User: The target is the bacterial Activator of Hsp90 ATPase homologue 1/2-like C-terminal domain-containing protein.

Target sequence: MDNKQIEGNIFVPAHIDDVWRAWTTESGLRSFLAPECLMVPEPNGPFEIYFRPDAPLGERGSEGCRVMAVMPHDLLSFSWNFPPSLPHIRLQKTQVSLRFVPEGQGTRLYFLQTGWANDPDWDQGYAYFREEWLETSLPRLQYRFTHGPIDWNNPPDKQQLKSLAQ

Starting minibinder: MTLKEYVELLRIAYRLVRKHDGKSSTATYRDEEKGISLRADFDKDLVTISYKGDSFQVYFLNLSPLISQLELR

Modelled complex:
Amino acid sequence: MDNKQIEGNIFVPAHIDDVWRAWTTESGLRSFLAPECLMVPEPNGPFEIYFRPDAPLGERGSEGCRVMAVMPHDLLSFSWNFPPSLPHIRLQKTQVSLRFVPEGQGTRLYFLQTGWANDPDWDQGYAYFREEWLETSLPRLQYRFTHGPIDWNNPPDKQQLKSLAQ
Amino acid sequence: MTLKEYVELLRIAYRLVRKHDGKSSTATYRDEEKGISLRADFDKDLVTISYKGDSFQVYFLNLSPLISQLELR
């Protein structure tokens, strides 16, 4: 119960250098994760993903999240907070680690999110992020490397993402 | 670098920071046989970890959370 985690992995049909850049540059992040961001790939650099860049300041996405560790082409770790729709825990943070492993001509990406408190608001956030990461954000990375950068005016729908799941 | 190696390097860094006597602005650890070199900067609260020619940096406050998370695997 108190060791709850979100864990998954996906195959990305792209060289590890390209998958790494997708996570560690602002243009890379904009190509699959969100329309806008502020990211510096250094310890304590910002890792702010703006899912709703037109929303008021502080309500755009992951404001206040930061990079925790960077091992080039190997490991990226960052803090991750909760959406504005969960105002009681909005400022609380979990931690995410991504591991990048070559696999054939592509990359196996391992996702791990931990740091979950045990109460009803956090349970709601856990359920939200388990679905969001595993069924939307990670499949969008796969989509980006099979169909090109996401057009945020016409993002892939759930059925398109599901067909890419491998 | 394997996850096991990464966790071991972080643990060495954590011990280096915890053992510091507060008198100098730096502390170092070296194991030439394993290719490990660490330098903790107590003015910046930042440790540089070098292993077999690669290096990375971690702020002191992130050592324990990273160790705790990654050793679960």

All structures and binding effects here are computed, not measured, and may be mistaken.

In the model, does L46V+D54K tighten or loosen the complex?

Expert: It loosens the modelled complex greatly, so the starting design remains the current lead. Binder L46, in strand 3, has no steady target contact, while D54, in strand 4, rests against target M71. The mutant cannot be placed reliably, so contacts cannot tell us whether the shorter side chain or the reversed charge matters.

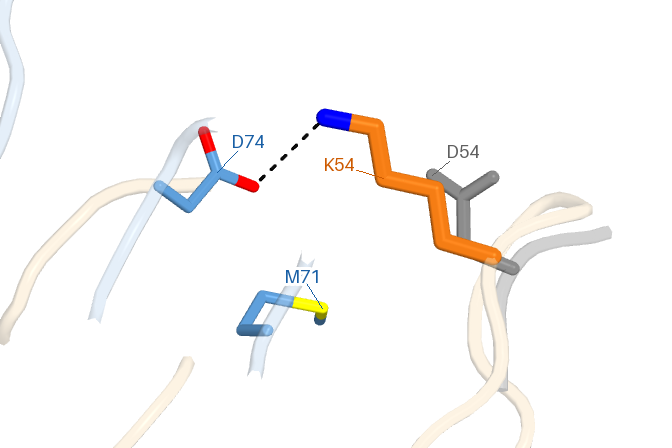
D54K near target M71 and D74, with the old side chain gray, the new one orange and target residues blue. Here and below, any dashes link polar atoms that lie close in one sampled model; a bond that most other predictions lack is treated as absent in the text.

User: Evaluate the effect of L3I+L72S on affinity.

Expert: Predicted affinity decreases. In binder helix 1, I3 meets target R99 as leucine does. In helix 2, S72 trades a glancing touch on target Q5 and T114 for a hydrogen bond to Q5. Binder M1 gains a backbone hydrogen bond to target D74, but binder L70 leaves target L75, a hydrophobic loss that may outweigh the polar gains.

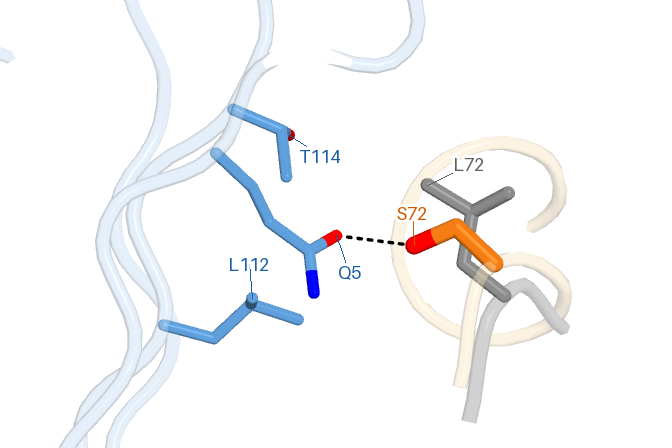
L72S with target Q5, L112 and T114.

User: Might S55V+F56L be expected to bind more poorly?

Expert: Yes, poorer binding is expected. In the current lead's strand 4, S55 grazes target M71 and F56 lies against it. Removing the aromatic ring could weaken that contact, but the mutant's placement is too uncertain to blame either substitution.

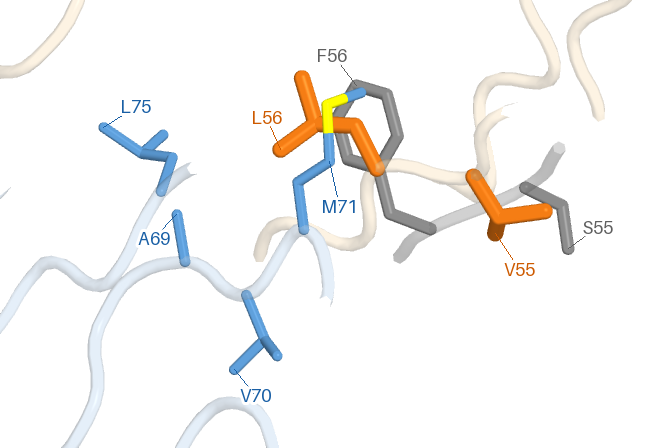
F56L and S55V with target A69, V70, M71 and L75.

User: Statement: L3I+Y6W would impair recognition of the target. True?

Expert: True, recognition is predicted to suffer. Binder I3 still meets target R99. Also in helix 1, W6 keeps the tyrosine's contact with target L75 and extends to M71. The larger ring reaches more hydrophobic surface, so the contacts do not explain the decline.

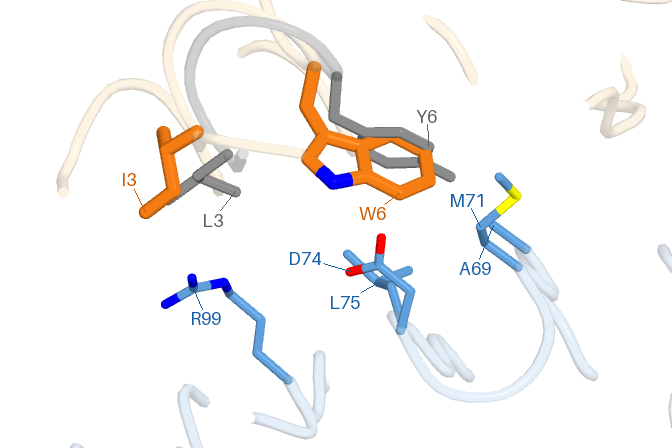
Y6W and L3I with target A69, M71, D74, L75 and R99.

User: Does L66I+R73P tighten or loosen the modelled complex?

Expert: The prediction is a looser complex. In binder helix 2, I66 retains target M68 and adds A69. At the binder's tip, R73 forms a salt bridge with target E7 and leans on L112, and proline does neither. That loss is a plausible cause, though isoleucine also suits helices less well than leucine.

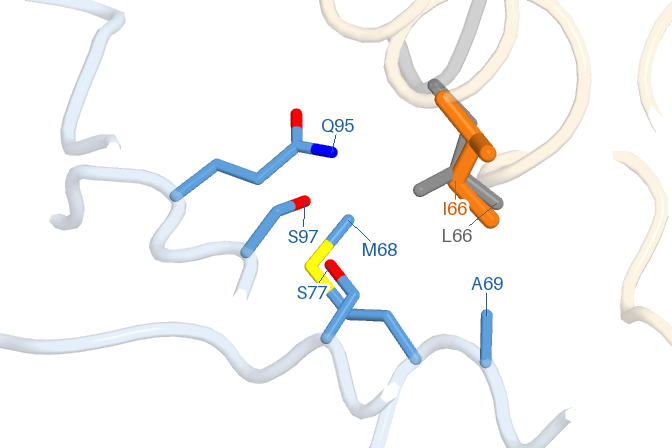
L66I with target M68, A69, S77, Q95 and S97.

User: How does L3I+S37G+R73Q affect affinity?

Expert: Computed affinity falls. Binder I3 keeps target R99, and position 37, in strand 2, has no steady contact either way. Q73 holds target L112 but turns the E7 salt bridge into a hydrogen bond. Lost charge pairing could contribute, as could a flexible glycine within a strand.

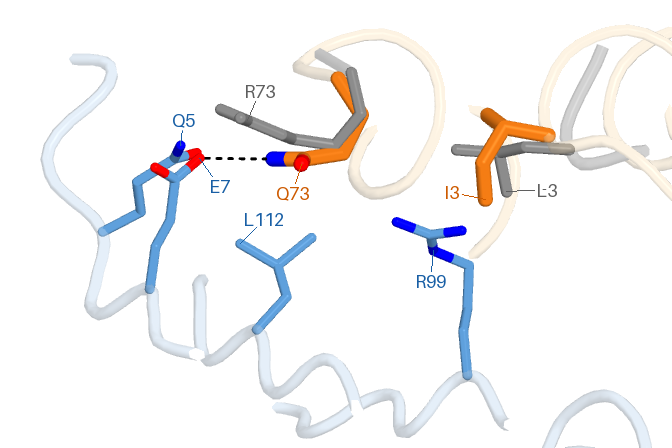
R73Q and L3I with target Q5, E7, R99 and L112.

User: Would you expect Q57Y+N62D to bind more poorly?

Expert: No, it should bind better in the model, and it becomes the current lead. In binder strand 4, Q57 only brushes target P43, whereas Y57 settles against it, as aromatic rings often do with proline. In helix 2, D62 keeps target M68 and adds a salt bridge to target R66. Binder L66 also gains target A69, while binder P65 loses its backbone hydrogen bond to target Q95. Either substitution could supply the benefit.

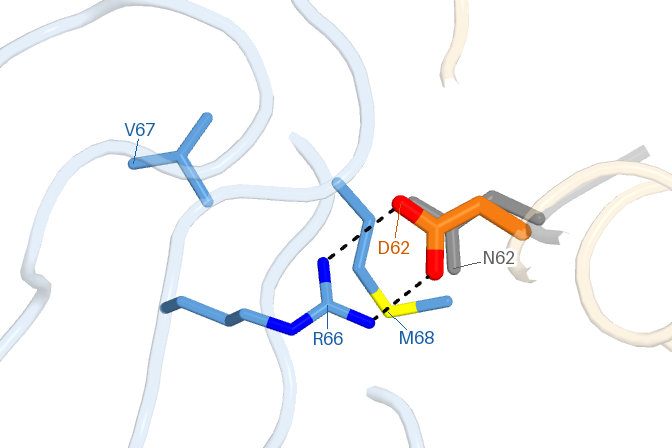
N62D with target R66, V67 and M68.

User: Is it true that L61V+D62Q would impair recognition?

Expert: Yes, predicted recognition is severely impaired, and no dependable binding arrangement emerges. In the current lead's helix 2, L61 skims target R66, while D62 pairs with it and touches M68. Neutral glutamine cannot form that salt bridge, and valine is a poor helix former. Both may contribute.

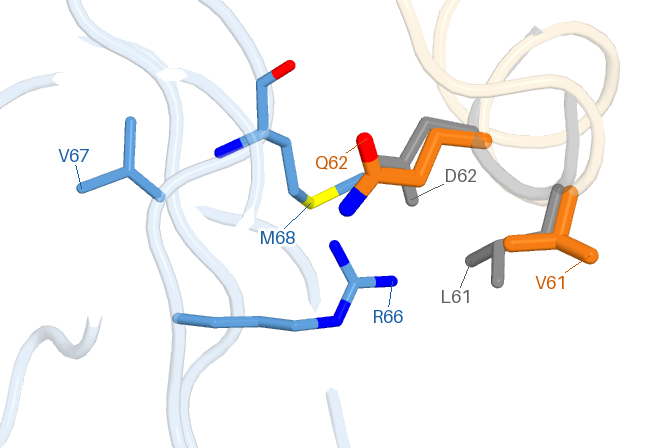
D62Q and L61V laid onto the earlier design's pose, with target R66, V67 and M68.

User: In the model, is the complex tighter or looser with L3I+Y59F?

Expert: Neither; the modelled binding is about the same, and the current lead stays. Binder L3 now only grazes target R99, while I3 engages R99 and L75. In strand 4, F59 lies against target P43 and N44 just as tyrosine does, suggesting that the hydroxyl is dispensable.

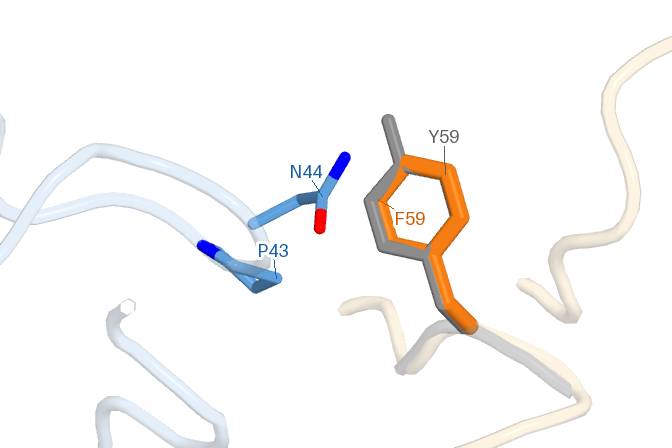
Y59F with target P43 and N44.

User: Evaluate the effect of Y59W+Q69Y on affinity.

Expert: Predicted affinity drops sharply, and the binder docks differently. Binder Q69, in helix 2, hydrogen bonds to target S97, T114 and the Q95 backbone, and touches L112 and T114. Y69 loses those bonds and lies against target E7 and L112. W59 moves from target P43 and N44 to M68 and Q95. One or both larger rings may not fit the original arrangement.

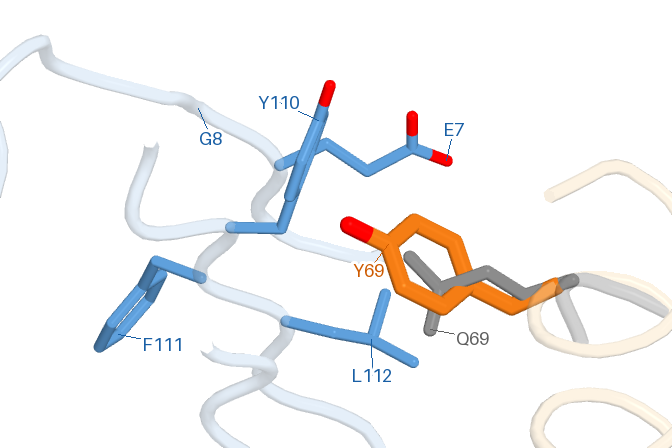
Q69Y with the old binder laid onto the new pose, showing target E7, G8, Y110, F111 and L112.

User: Might Y14N+D21S bind more poorly?

Expert: No, stronger binding is predicted, and both substitutions carry into the current lead. Neither binder position 14, in helix 1, nor 21, in a loop, contacts the target steadily before or after. Any benefit is presumably indirect, perhaps through the binder's fold.

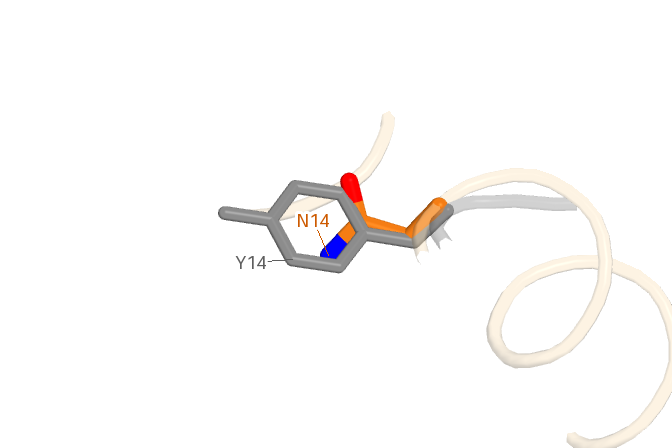
Y14N, with no target residue close enough to be drawn.

User: Statement: D54K+R73Q would impair recognition. True?

Expert: Not true; predicted recognition improves, making this the current lead. Binder position 54 has no steady contact as either residue. By now R73 has none either, so glutamine sacrifices no salt bridge and gains contact with target L112. That may explain why R73Q fares differently here, though its share of the gain is unknown.

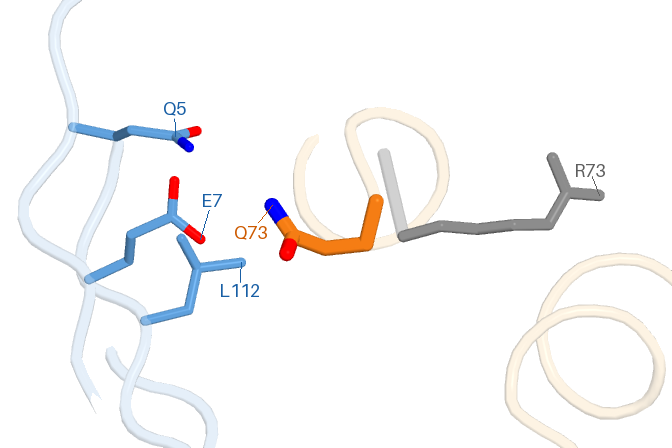
R73Q with target Q5, E7 and L112.

User: Does M1Q+L72K tighten or loosen the modelled complex?

Expert: It loosens the modelled complex substantially and changes the docking. M1, at the binder's N-terminus, rests on target M71, a hydrophobic contact that polar Q1 loses. Binder L72 lightly touches target Q5 and T114, while K72 finds no steady partner. Their effects cannot be separated.

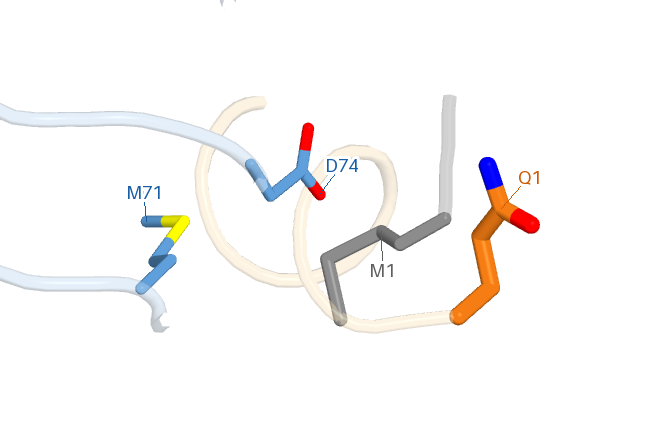
M1Q with target M71 and D74.

User: What does Y57E+P65L do to affinity?

Expert: Affinity is predicted to decrease, and the binder shifts. E57 merely skims target P43, M68 and A69, giving up the ring's hold on P43, which may be the main cost. In helix 2, L65 presses on target Q95 more than proline does. Binder residues 1, 3 and 6 pick up target D74, L112 and S77 respectively, but Y6 loses target M71, L66 loses target A69, and Q69 loses its bond to the target Q95 backbone.

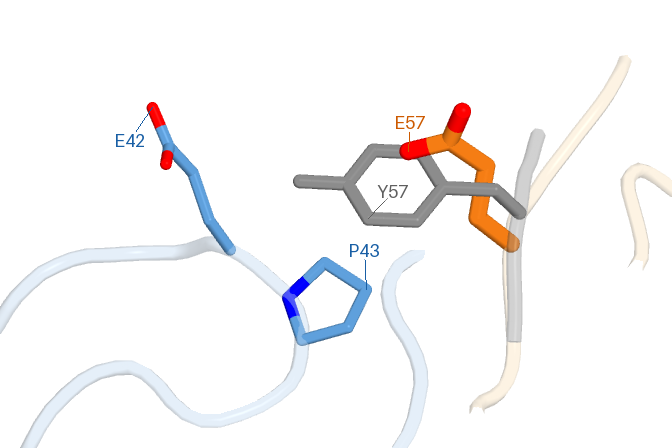
Y57E with target E42 and P43.

User: Should Y57F+L72K be expected to bind more poorly?

Expert: Yes, much poorer binding is expected, with a different docking. Binder F57 leaves target P43 for R66 and M68, while K72 forms a salt bridge with target E7. Both mutants containing L72K reposition the binder and fare far worse, which casts suspicion on the lysine, although it is never tested alone.

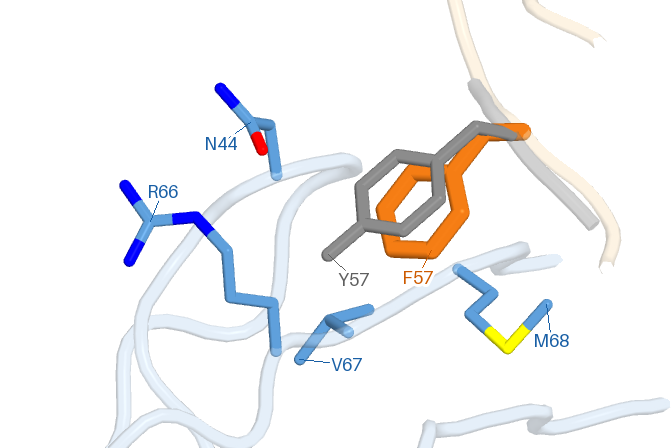
Y57F with the old binder laid onto the new pose, showing target N44, R66, V67 and M68.

User: Statement: L46V+F56L+L72S would impair recognition. True?

Expert: Not true; modelled recognition improves, and this becomes the current lead. Binder V46 gains target P43, L56 keeps target M71, and S72 just brushes target Q5. Binder K54 now forms a salt bridge with target D74, and Y57 makes a backbone hydrogen bond with target V70. Binder L66 loses target A69, and binder Q69 has less contact with target Q95. Smaller side chains may let strand 4 seat closer. Each substitution appears earlier in a losing mutant, so context evidently matters.

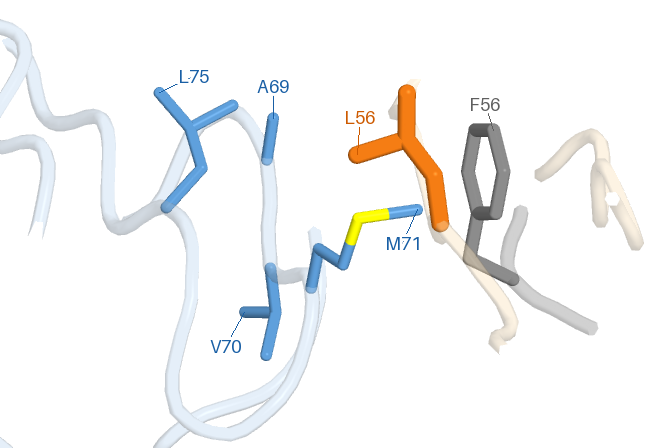
F56L with target A69, V70, M71 and L75.

User: In the model, does M1L+Q69G tighten or loosen the complex?

Expert: Neither; predicted binding is about unchanged, so the current lead stands. Binder L1 keeps target M71 and adds a backbone hydrogen bond to D74. G69 loses the glutamine's hydrogen bonds, only grazing target Q95, T114 and G115. Binder L3 gains target L112, and Y6 trades target M71 for A69 and a hydrogen bond to S77, while binder P65 and Q73 lose target Q95 and L112. The gains may offset the losses.

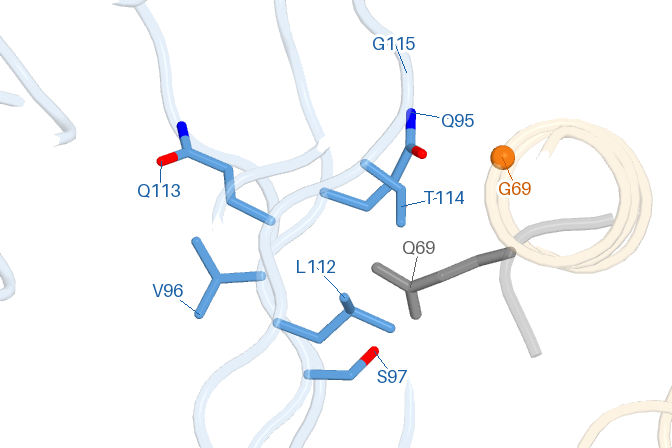
Q69G with target Q95, S97, L112, T114 and G115.

User: Which design is best overall, and what does this target want?

Expert: The best carries Y14N+D21S+L46V+D54K+F56L+Q57Y+N62D+L72S+R73Q. It is predicted to bind far better than the start, with a confidently modelled interface.

Its sequence is: MTLKEYVELLRIANRLVRKHSGKSSTATYRDEEKGISLRADFDKDVVTISYKGKSLYVYFLDLSPLISQLESQ

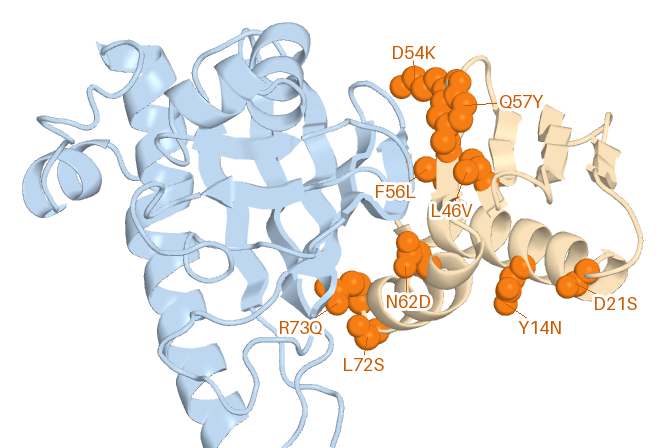
The final complex, with the target pale blue, the binder pale orange and side chains that differ from the start as orange spheres.

The predictions favor a binder whose strand 4 pairs with the target, through backbone hydrogen bonds from Y57 to target V70 and from Y59 to target M68. Rings at binder 57 and 59 cover target P43, helped by V46, and either tyrosine or phenylalanine serves at 59. Hydrophobic side chains at binder 1, 6 and 56 gather around target M71, with Y6 also reaching L75. Binder L3 meets target R99, V58 meets target A69, and L66 meets target M68.

Around these, the models favor lysine at binder 54 opposite target D74, and aspartate at 62 beside target M68, although its salt bridge to target R66 is not a steady feature of the final complex. Binder Q73 reaches target Q5 and L112. Binder Q69 hydrogen bonds to target Q95, S97 and T114, yet appears replaceable by glycine alongside M1L.

The predictions argue most against lysine at binder 72, and also against enlarging 59 and 69 together, glutamate at 57, glutamine at 1 or 62, and proline at 73. Every mutant combines substitutions, so these preferences are inferences that may change with the surrounding sequence.